# Substitutions in a minibinder against the mini-circle protein

The target is the mini-circle protein from Actinomycetes.

Target sequence: MTEINIGQEPPLAGTEVEALIGSLNRMRGYLLWKCGGLDAAGIRATLGPSTLTLGGLLKHLSAVEAVTFAWKLHGRRPFPPFDEWDWDDGASLFRVEDDDTPESLETLFKESVAKGQALVDEAIATVGLGGDADIADDQGTHANVRRLVYDMIEEYGRHVGHADLIRESVDGLVGEDPSD

Starting binder: MKGGFDAEIMQAAFDAITASEGKDDRASRRAIAREKFGDDKWPVSRFLRLYRRNPRSVPRVIEWLRS

Here is the predicted structure of the unmutated complex.
Amino acid sequence: MTEINIGQEPPLAGTEVEALIGSLNRMRGYLLWKCGGLDAAGIRATLGPSTLTLGGLLKHLSAVEAVTFAWKLHGRRPFPPFDEWDWDDGASLFRVEDDDTPESLETLFKESVAKGQALVDEAIATVGLGGDADIADDQGTHANVRRLVYDMIEEYGRHVGHADLIRESVDGLVGEDPSD
Amino acid sequence: MKGGFDAEIMQAAFDAITASEGKDDRASRRAIAREKFGDDKWPVSRFLRLYRRNPRSVPRVIEWLRS
């Protein structure tokens, strides 16, 4: 089971796998750092006209772990609870429900990362970073494992940037690195 | 059946939506998907998102389901 190690850096001169997975893990750590350790109001706070929340970002990235690594990569039904989600409702992709808690969302995220990483590890072990994912696009082109990992790094990067600003507005936490 | 989808059910949903001239809106597509896939949220919602993003992707997924 992959643990989220906030602040761990990928090796400067590692293999491609070490660099890609290390970068993905660093971004997973940043999201947990910026969205964690808050109370019920903190995970629901918004910034200006945006409806994004820190709790919603934890939930969203948990869901994206499932749809990217179970469905896109392996052609499998997403792992619970995301097999019960309404994937065609854009508002629900970020919705924090009244019974969600900071603790439940952090647990959901950590569990989703562990399951997502296990699926990535399986694919790397069987077809490698250059091997094809199961689902093709409308032209019959398959993303490879490498491309889906890059897509996830980009997804995290965008949303960690959102989290930086929302978190600063909630309690003044700033910085790009938890050791700062 | 792969990934929680039946190929013939997805084909039927796709055919029904493309036959619905002048009524191709979100509510109509959702009603058709629920009729074909039943109450299972995964195939209903994933099919609807797939169709909304690019309808030409649906035949590719059906081809994969049949392979």
């Amino acid at each position: 089971m992959t643990e989220i190690n906030i602040g761990q850096e990928p090796p400067l001169a590692g293999t491609e796998v070490e660099a890609l997975i290390g970068s993905l893990n660093r971004m997973r750590g940043y999201l947990l750092w910026k969205c964690g350790g808050l109370d019920a109001a903190g995970i629901r706070a918004t910034l200006g006209p945006s409806t994004l929340t820190l709790g919603g970002l934890l939930k969203h990235l948990s869901a994206v772990e499932a749809v990217t690594f179970a469905w896109k990569l392996h052609g499998r039904r997403p792992f619970p609870p995301f097999d019960e989600w309404d994937w065609d409702d854009g508002a629900s992709l970020f919705r924090v429900e009244d019974d969600d808690t900071p603790e439940s969302l952090e647990t959901l995220f950590k569990e989703s990362v562990a399951k997502g990483q296990a699926l990535v590890d399986e694919a790397i072990a069987t077809v490698g970073l250059g091997g094809d994912a199961d689902i093709a696009d409308d032209q019959g082109t398959h993303a490879n494992v490498r491309r889906l990992v890059y897509d996830m790094i980009e997804e995290y990067g965008r949303h960690v940037g959102h989290a930086d600003l929302i978190r600063e507005s909630v309690d003044g936490l700033v910085g790009e690195d938890p050791s700062d | 059946m792969k990934g929680g989808f039946d190929a013939e059910i997805m084909q039927a949903a796709f055919d029904a939506i493309t036959a619905s001239e002048g009524k191709d809106d979100r509510a109509s597509r959702r009603a058709i998907a629920r009729e074909k896939f039943g109450d299972d949220k995964w195939p209903v919602s994933r099919f609807l998102r797939l169709y909304r993003r690019n309808p030409r992707s649906v035949p590719r997924v059906i081809e994969w389901l049949r392979s």

Every structure and outcome below is a model's prediction, and none has been checked by experiment.

## 1. R49F

What happens when R49F puts an aromatic ring on the binder's helix 3?

Prediction: The mutant comes out ahead and becomes the current lead. Both side chains only graze target W87 and D88, so local contacts do not explain the gain. Elsewhere, binder V61 now meets target W71, which may contribute.

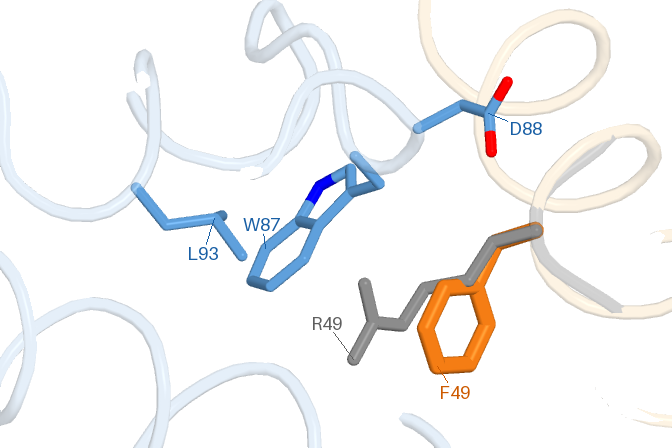
R49F near target W87, D88 and L93, with the old side chain gray, the new one orange and target residues blue. Here and below, any dashes link polar atoms that lie close in one sampled model; some don't hold up in repeat predictions, and the text doesn't count them.

## 2. K41P

How does proline fare at the start of helix 3, in K41P?

Prediction: It comes out about level, and the current lead stays. Either residue rests against target E84, and a helix's first turn often tolerates proline.

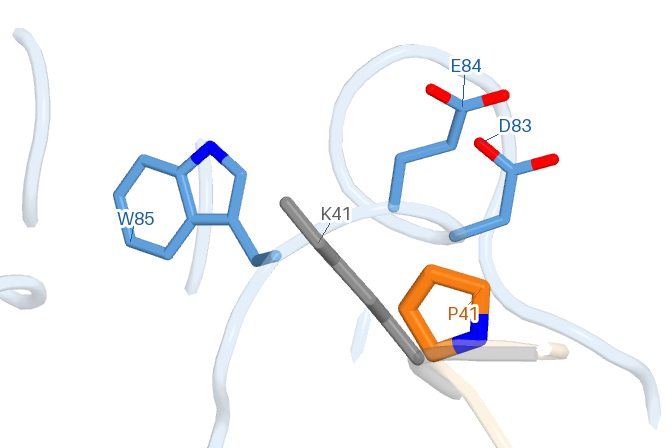
K41P beside target D83, E84 and W85.

## 3. F5Y, S45F

What if F5Y in a loop accompanies S45F on helix 3?

Prediction: The pair falls far behind, and the model cannot place the binder reliably. Binder F5 lay against target W71, while S45 hydrogen-bonded to the backbone of target W85 and W87. Phenylalanine's side chain cannot make those bonds and may crowd the site, though F5Y could share the blame.

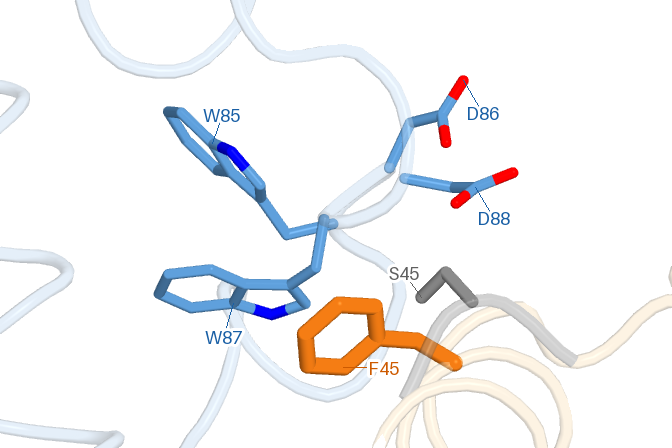
S45F with target W85, D86, W87 and D88.

## 4. F5L, K23P, K41S, W42F

How do the loop substitutions F5L and K23P combine with K41S and W42F on helix 3?

Prediction: They are expected to hurt badly. Binder F42 keeps tryptophan's contacts with target W71, P78 and W87 but no longer reaches R77 or D83. Binder L5 and S41 keep their partners, and position 23 has no steady one.

Binder S45 and N54 also lose hydrogen bonds to target W85 and D138, although binder K2 gains a salt bridge to target D134. The smaller ring is a plausible cause, but it is not tested alone.

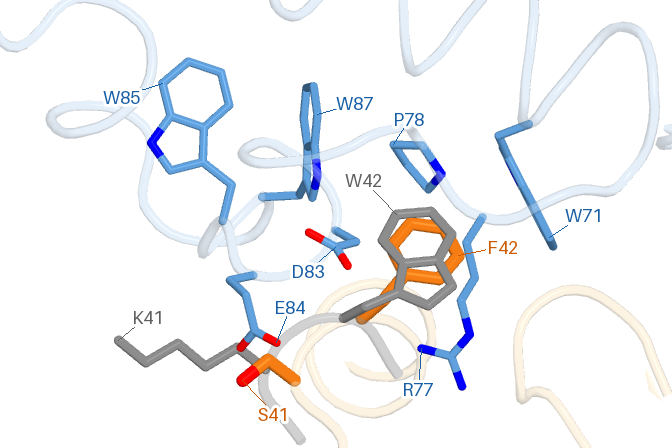
W42F and K41S among target W71, R77, P78, D83, E84 and W87.

## 5. G3N, L48H

What follows from G3N in a loop and L48H on helix 3?

Prediction: By the model, this mutant is far less likely to bind, and no dependable complex emerges. Binder G3 shared a backbone hydrogen bond with target G75, and binder L48 leaned on target D88. Glycine's flexibility, leucine's fit or both may matter.

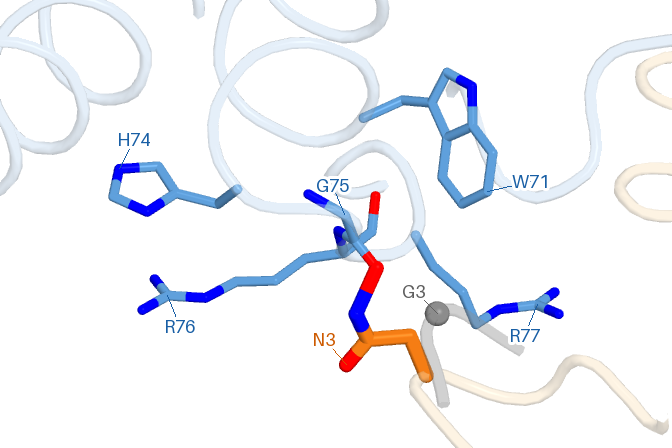
G3N near target W71, G75 and R76.

## 6. R26K, R46F

Suppose two arginines change, with R26K on helix 2 and R46F on helix 3: which way does the design move?

Prediction: It moves ahead, and both substitutions join the current lead. Binder R46 only skimmed target V67, W71, K72 and W87, whereas F46 settles against V67, W71 and W87. This nonpolar patch probably suits a ring better than a charge.

Binder position 26 trades its salt bridge with target D88 for a hydrogen bond to that residue's backbone. Binder F49 and R52 gain contacts with target W87, while binder W42 loses target D83.

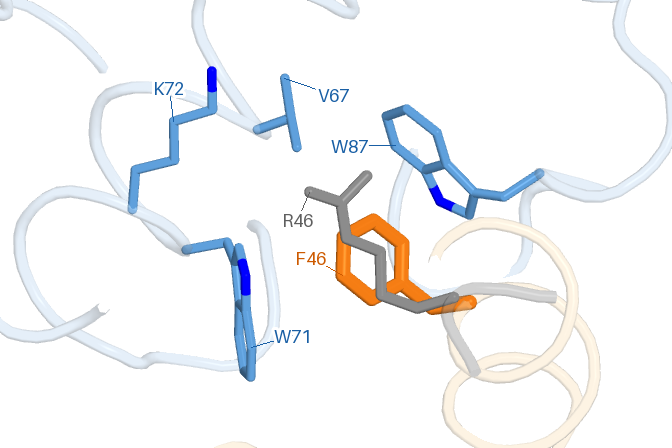
R46F with target V67, W71, K72 and W87.

## 7. R30Q, R52L

What about neutralizing two other arginines, through R30Q on helix 2 and R52L on helix 3?

Prediction: This is expected to hurt. Binder R30 formed salt bridges with target D86 and D88, while Q30 offers only a hydrogen bond to D88. Binder L52 gives up both a salt bridge to target D88 and a hydrogen bond to the W87 backbone. Lost charge pairing with this acidic loop is the likely cost.

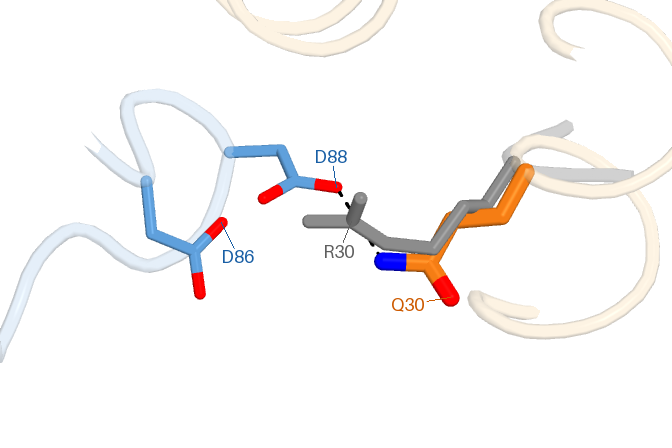
R30Q beside target D86 and D88.

## 8. F46L, L48H, R52F, N54K

Where do F46L, L48H and R52F on helix 3, plus N54K in the following loop, leave the design?

Prediction: It lands far behind, without a trustworthy bound arrangement. The replaced residues engaged the target's nonpolar patch, D88 and D138. With all these sites altered together, no single substitution can be blamed.

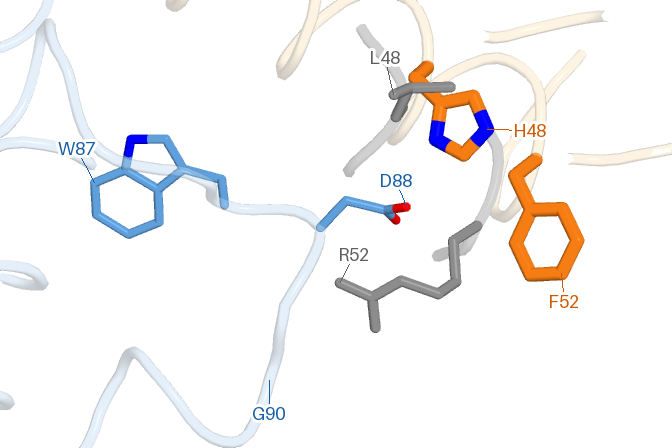
R52F and L48H near target W87, D88 and G90.

## 9. R30N, L48R

What if R30N and L48R shift a positive charge from helix 2 to helix 3?

Prediction: The model rates binding as much less likely. Binder R48 forms a salt bridge with target D88, but binder N30 loses the bridges to D86 and D88. Binder K26 and R52 also lose their hydrogen bonds to the target backbone. Where the charge sits appears to matter.

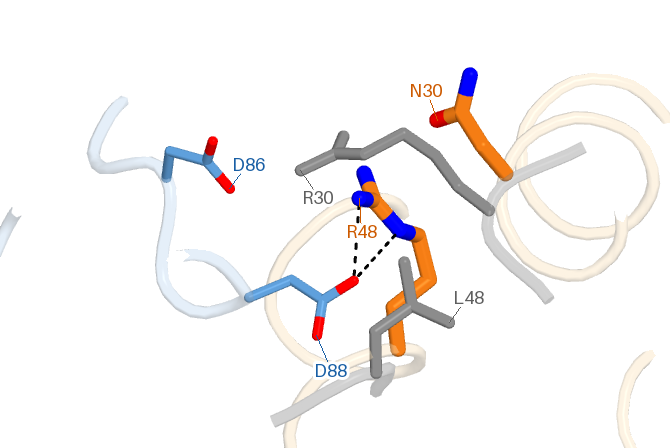
L48R and R30N with target D86 and D88.

## 10. F5V, R52E

How does a smaller loop residue, F5V, fare alongside a charge reversal, R52E?

Prediction: The mutant trails by a wide margin, and its placement on the target is uncertain. Target D88 may repel the glutamate that replaces its arginine partner, and valine may cover target W71 less well than phenylalanine.

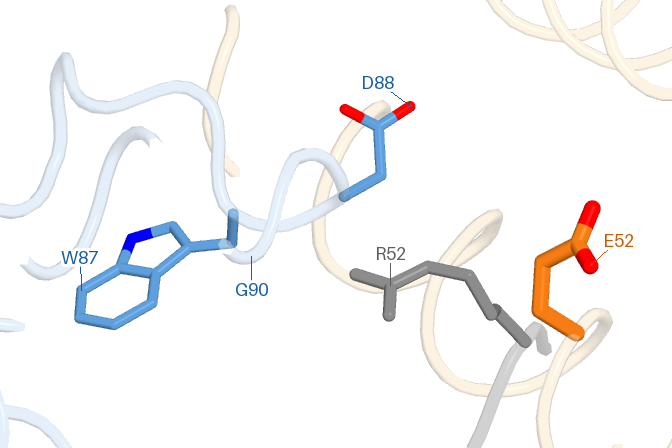
R52E near target W87, D88 and G90.

## 11. G3Y, R52Y

What do two tyrosines, G3Y and R52Y, bring?

Prediction: They are expected to hurt greatly. Binder Y3 touches target W71, G75, D134 and I135, but the backbone hydrogen bond to G75 disappears. Binder Y52 lies against target D88 without arginine's salt bridge or hydrogen bond, and binder K26, S45 and F46 also lose contacts. Added bulk seems a poor exchange for these interactions.

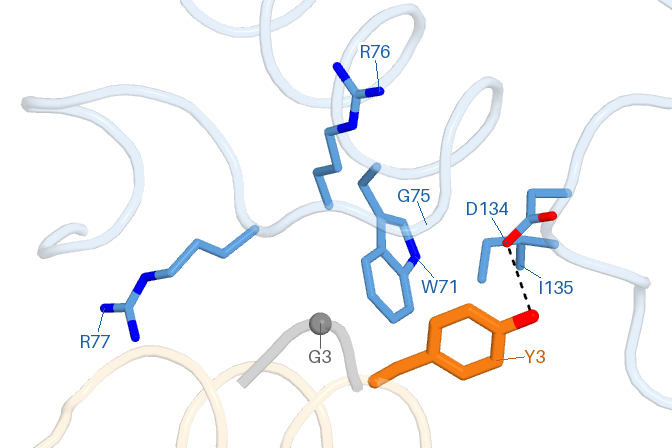
G3Y among target W71, G75, D134 and I135.

## 12. K26R

What does restoring arginine on helix 2 with K26R do?

Prediction: It makes little difference, so the current lead keeps K26. Binder R26 adds a salt bridge and closer contact with target D88 without evident benefit. This suggests that R46F supplied the gain in mutant 6.

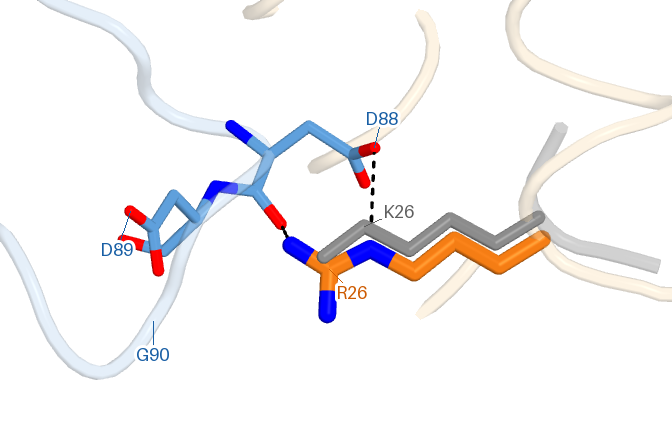
K26R beside target D88, D89 and G90.

## 13. K41P, F46M, R53E, S57L

How do K41P, F46M and R53E on helix 3 fare with S57L on helix 4?

Prediction: Together they are expected to help, and all four enter the current lead. Binder S57 only brushed target D138, whereas L57 nestles against D137 and D138. Binder P41 still meets target E84, and binder E53 has no lasting contact. Binder M46 retains only target W87, while binder R52 loses its hydrogen bond there.

Leucine's added contact may explain the gain, but only K41P has been tried alone, and it was neutral.

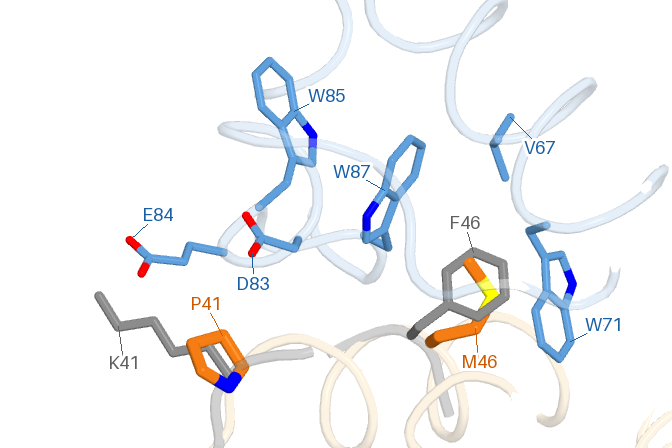
F46M and K41P with target V67, W71, E84 and W87.

## 14. P41K, L57S, R60N, W64R

What happens when the reversions P41K and L57S accompany R60N and W64R on helix 4?

Prediction: The mutant comes out far behind. Binder W64 spanned target W71, G75, D134 and I135, while R64 reaches only D134, albeit with a salt bridge. Binder N60 still hydrogen-bonds to the target backbone but no longer lies along D138, Q139 and G140. Binder S57 loses leucine's close fit, and K41 keeps its partner. Reduced coverage by helix 4 probably accounts for the drop.

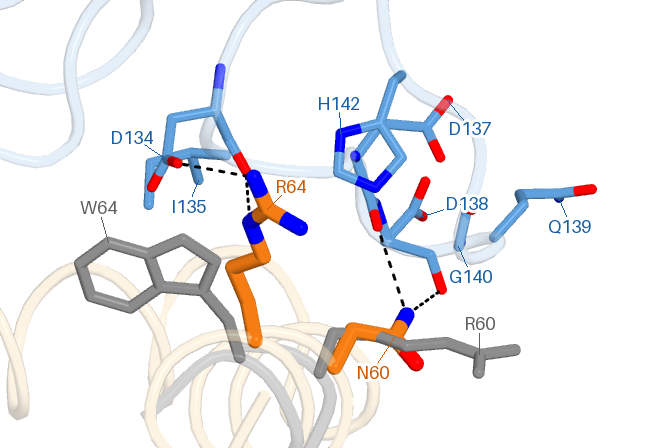
R60N and W64R near target D134, I135, D138, Q139 and G140.

## 15. K36Y

What is the effect of K36Y on helix 2?

Prediction: By the model, binding is about equally likely, and the current lead stands. Neither residue makes sustained contact with the target.

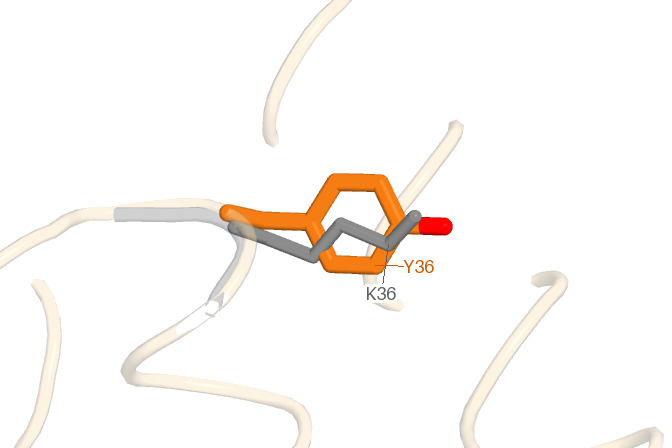
K36Y, with no target residue near enough to draw.

## The resulting design

The best design overall is mutant 13, carrying R26K, K41P, R46M, R49F, R53E and S57L. It comes out far ahead of the start in the prediction, with a confidently modelled interface.

Final binder: MKGGFDAEIMQAAFDAITASEGKDDKASRRAIAREKFGDDPWPVSMFLFLYRENPRLVPRVIEWLRS

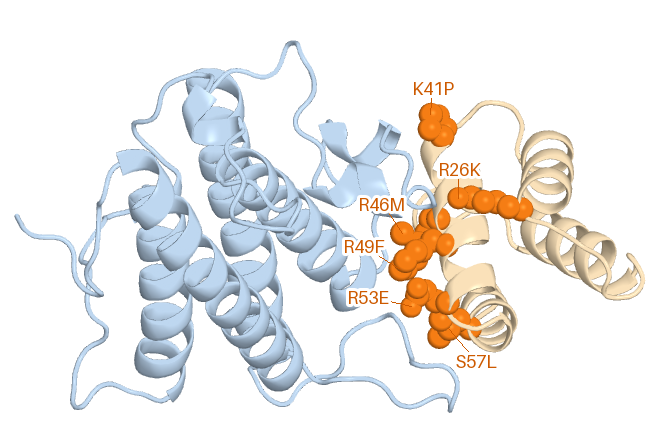
The final complex, with the target pale blue, the binder pale orange and side chains that differ from the start as orange spheres.

## What does this target want?

The predictions favor nonpolar cover for target W71 and W87, supplied by binder F5, W42, V61 and W64, with phenylalanine or methionine at 46. They also prefer phenylalanine to arginine at 49.

At target D86 and D88, they favor binder arginines at 30 and 52, supported by a small hydrogen-bonding S45 and by L48. Lysine or arginine serves at 26. Along target D137 to G140, the preferred design uses binder N54, R56, L57 and R60. It also pairs binder G3 with the backbone of target G75, and binder D40 with target R77.

The predictions argue against removing the charges at binder positions 30 and 52, enlarging G3 or S45, and shrinking F5, W42, R60 or W64. These warnings come from combined substitutions, so each position's share remains an inference.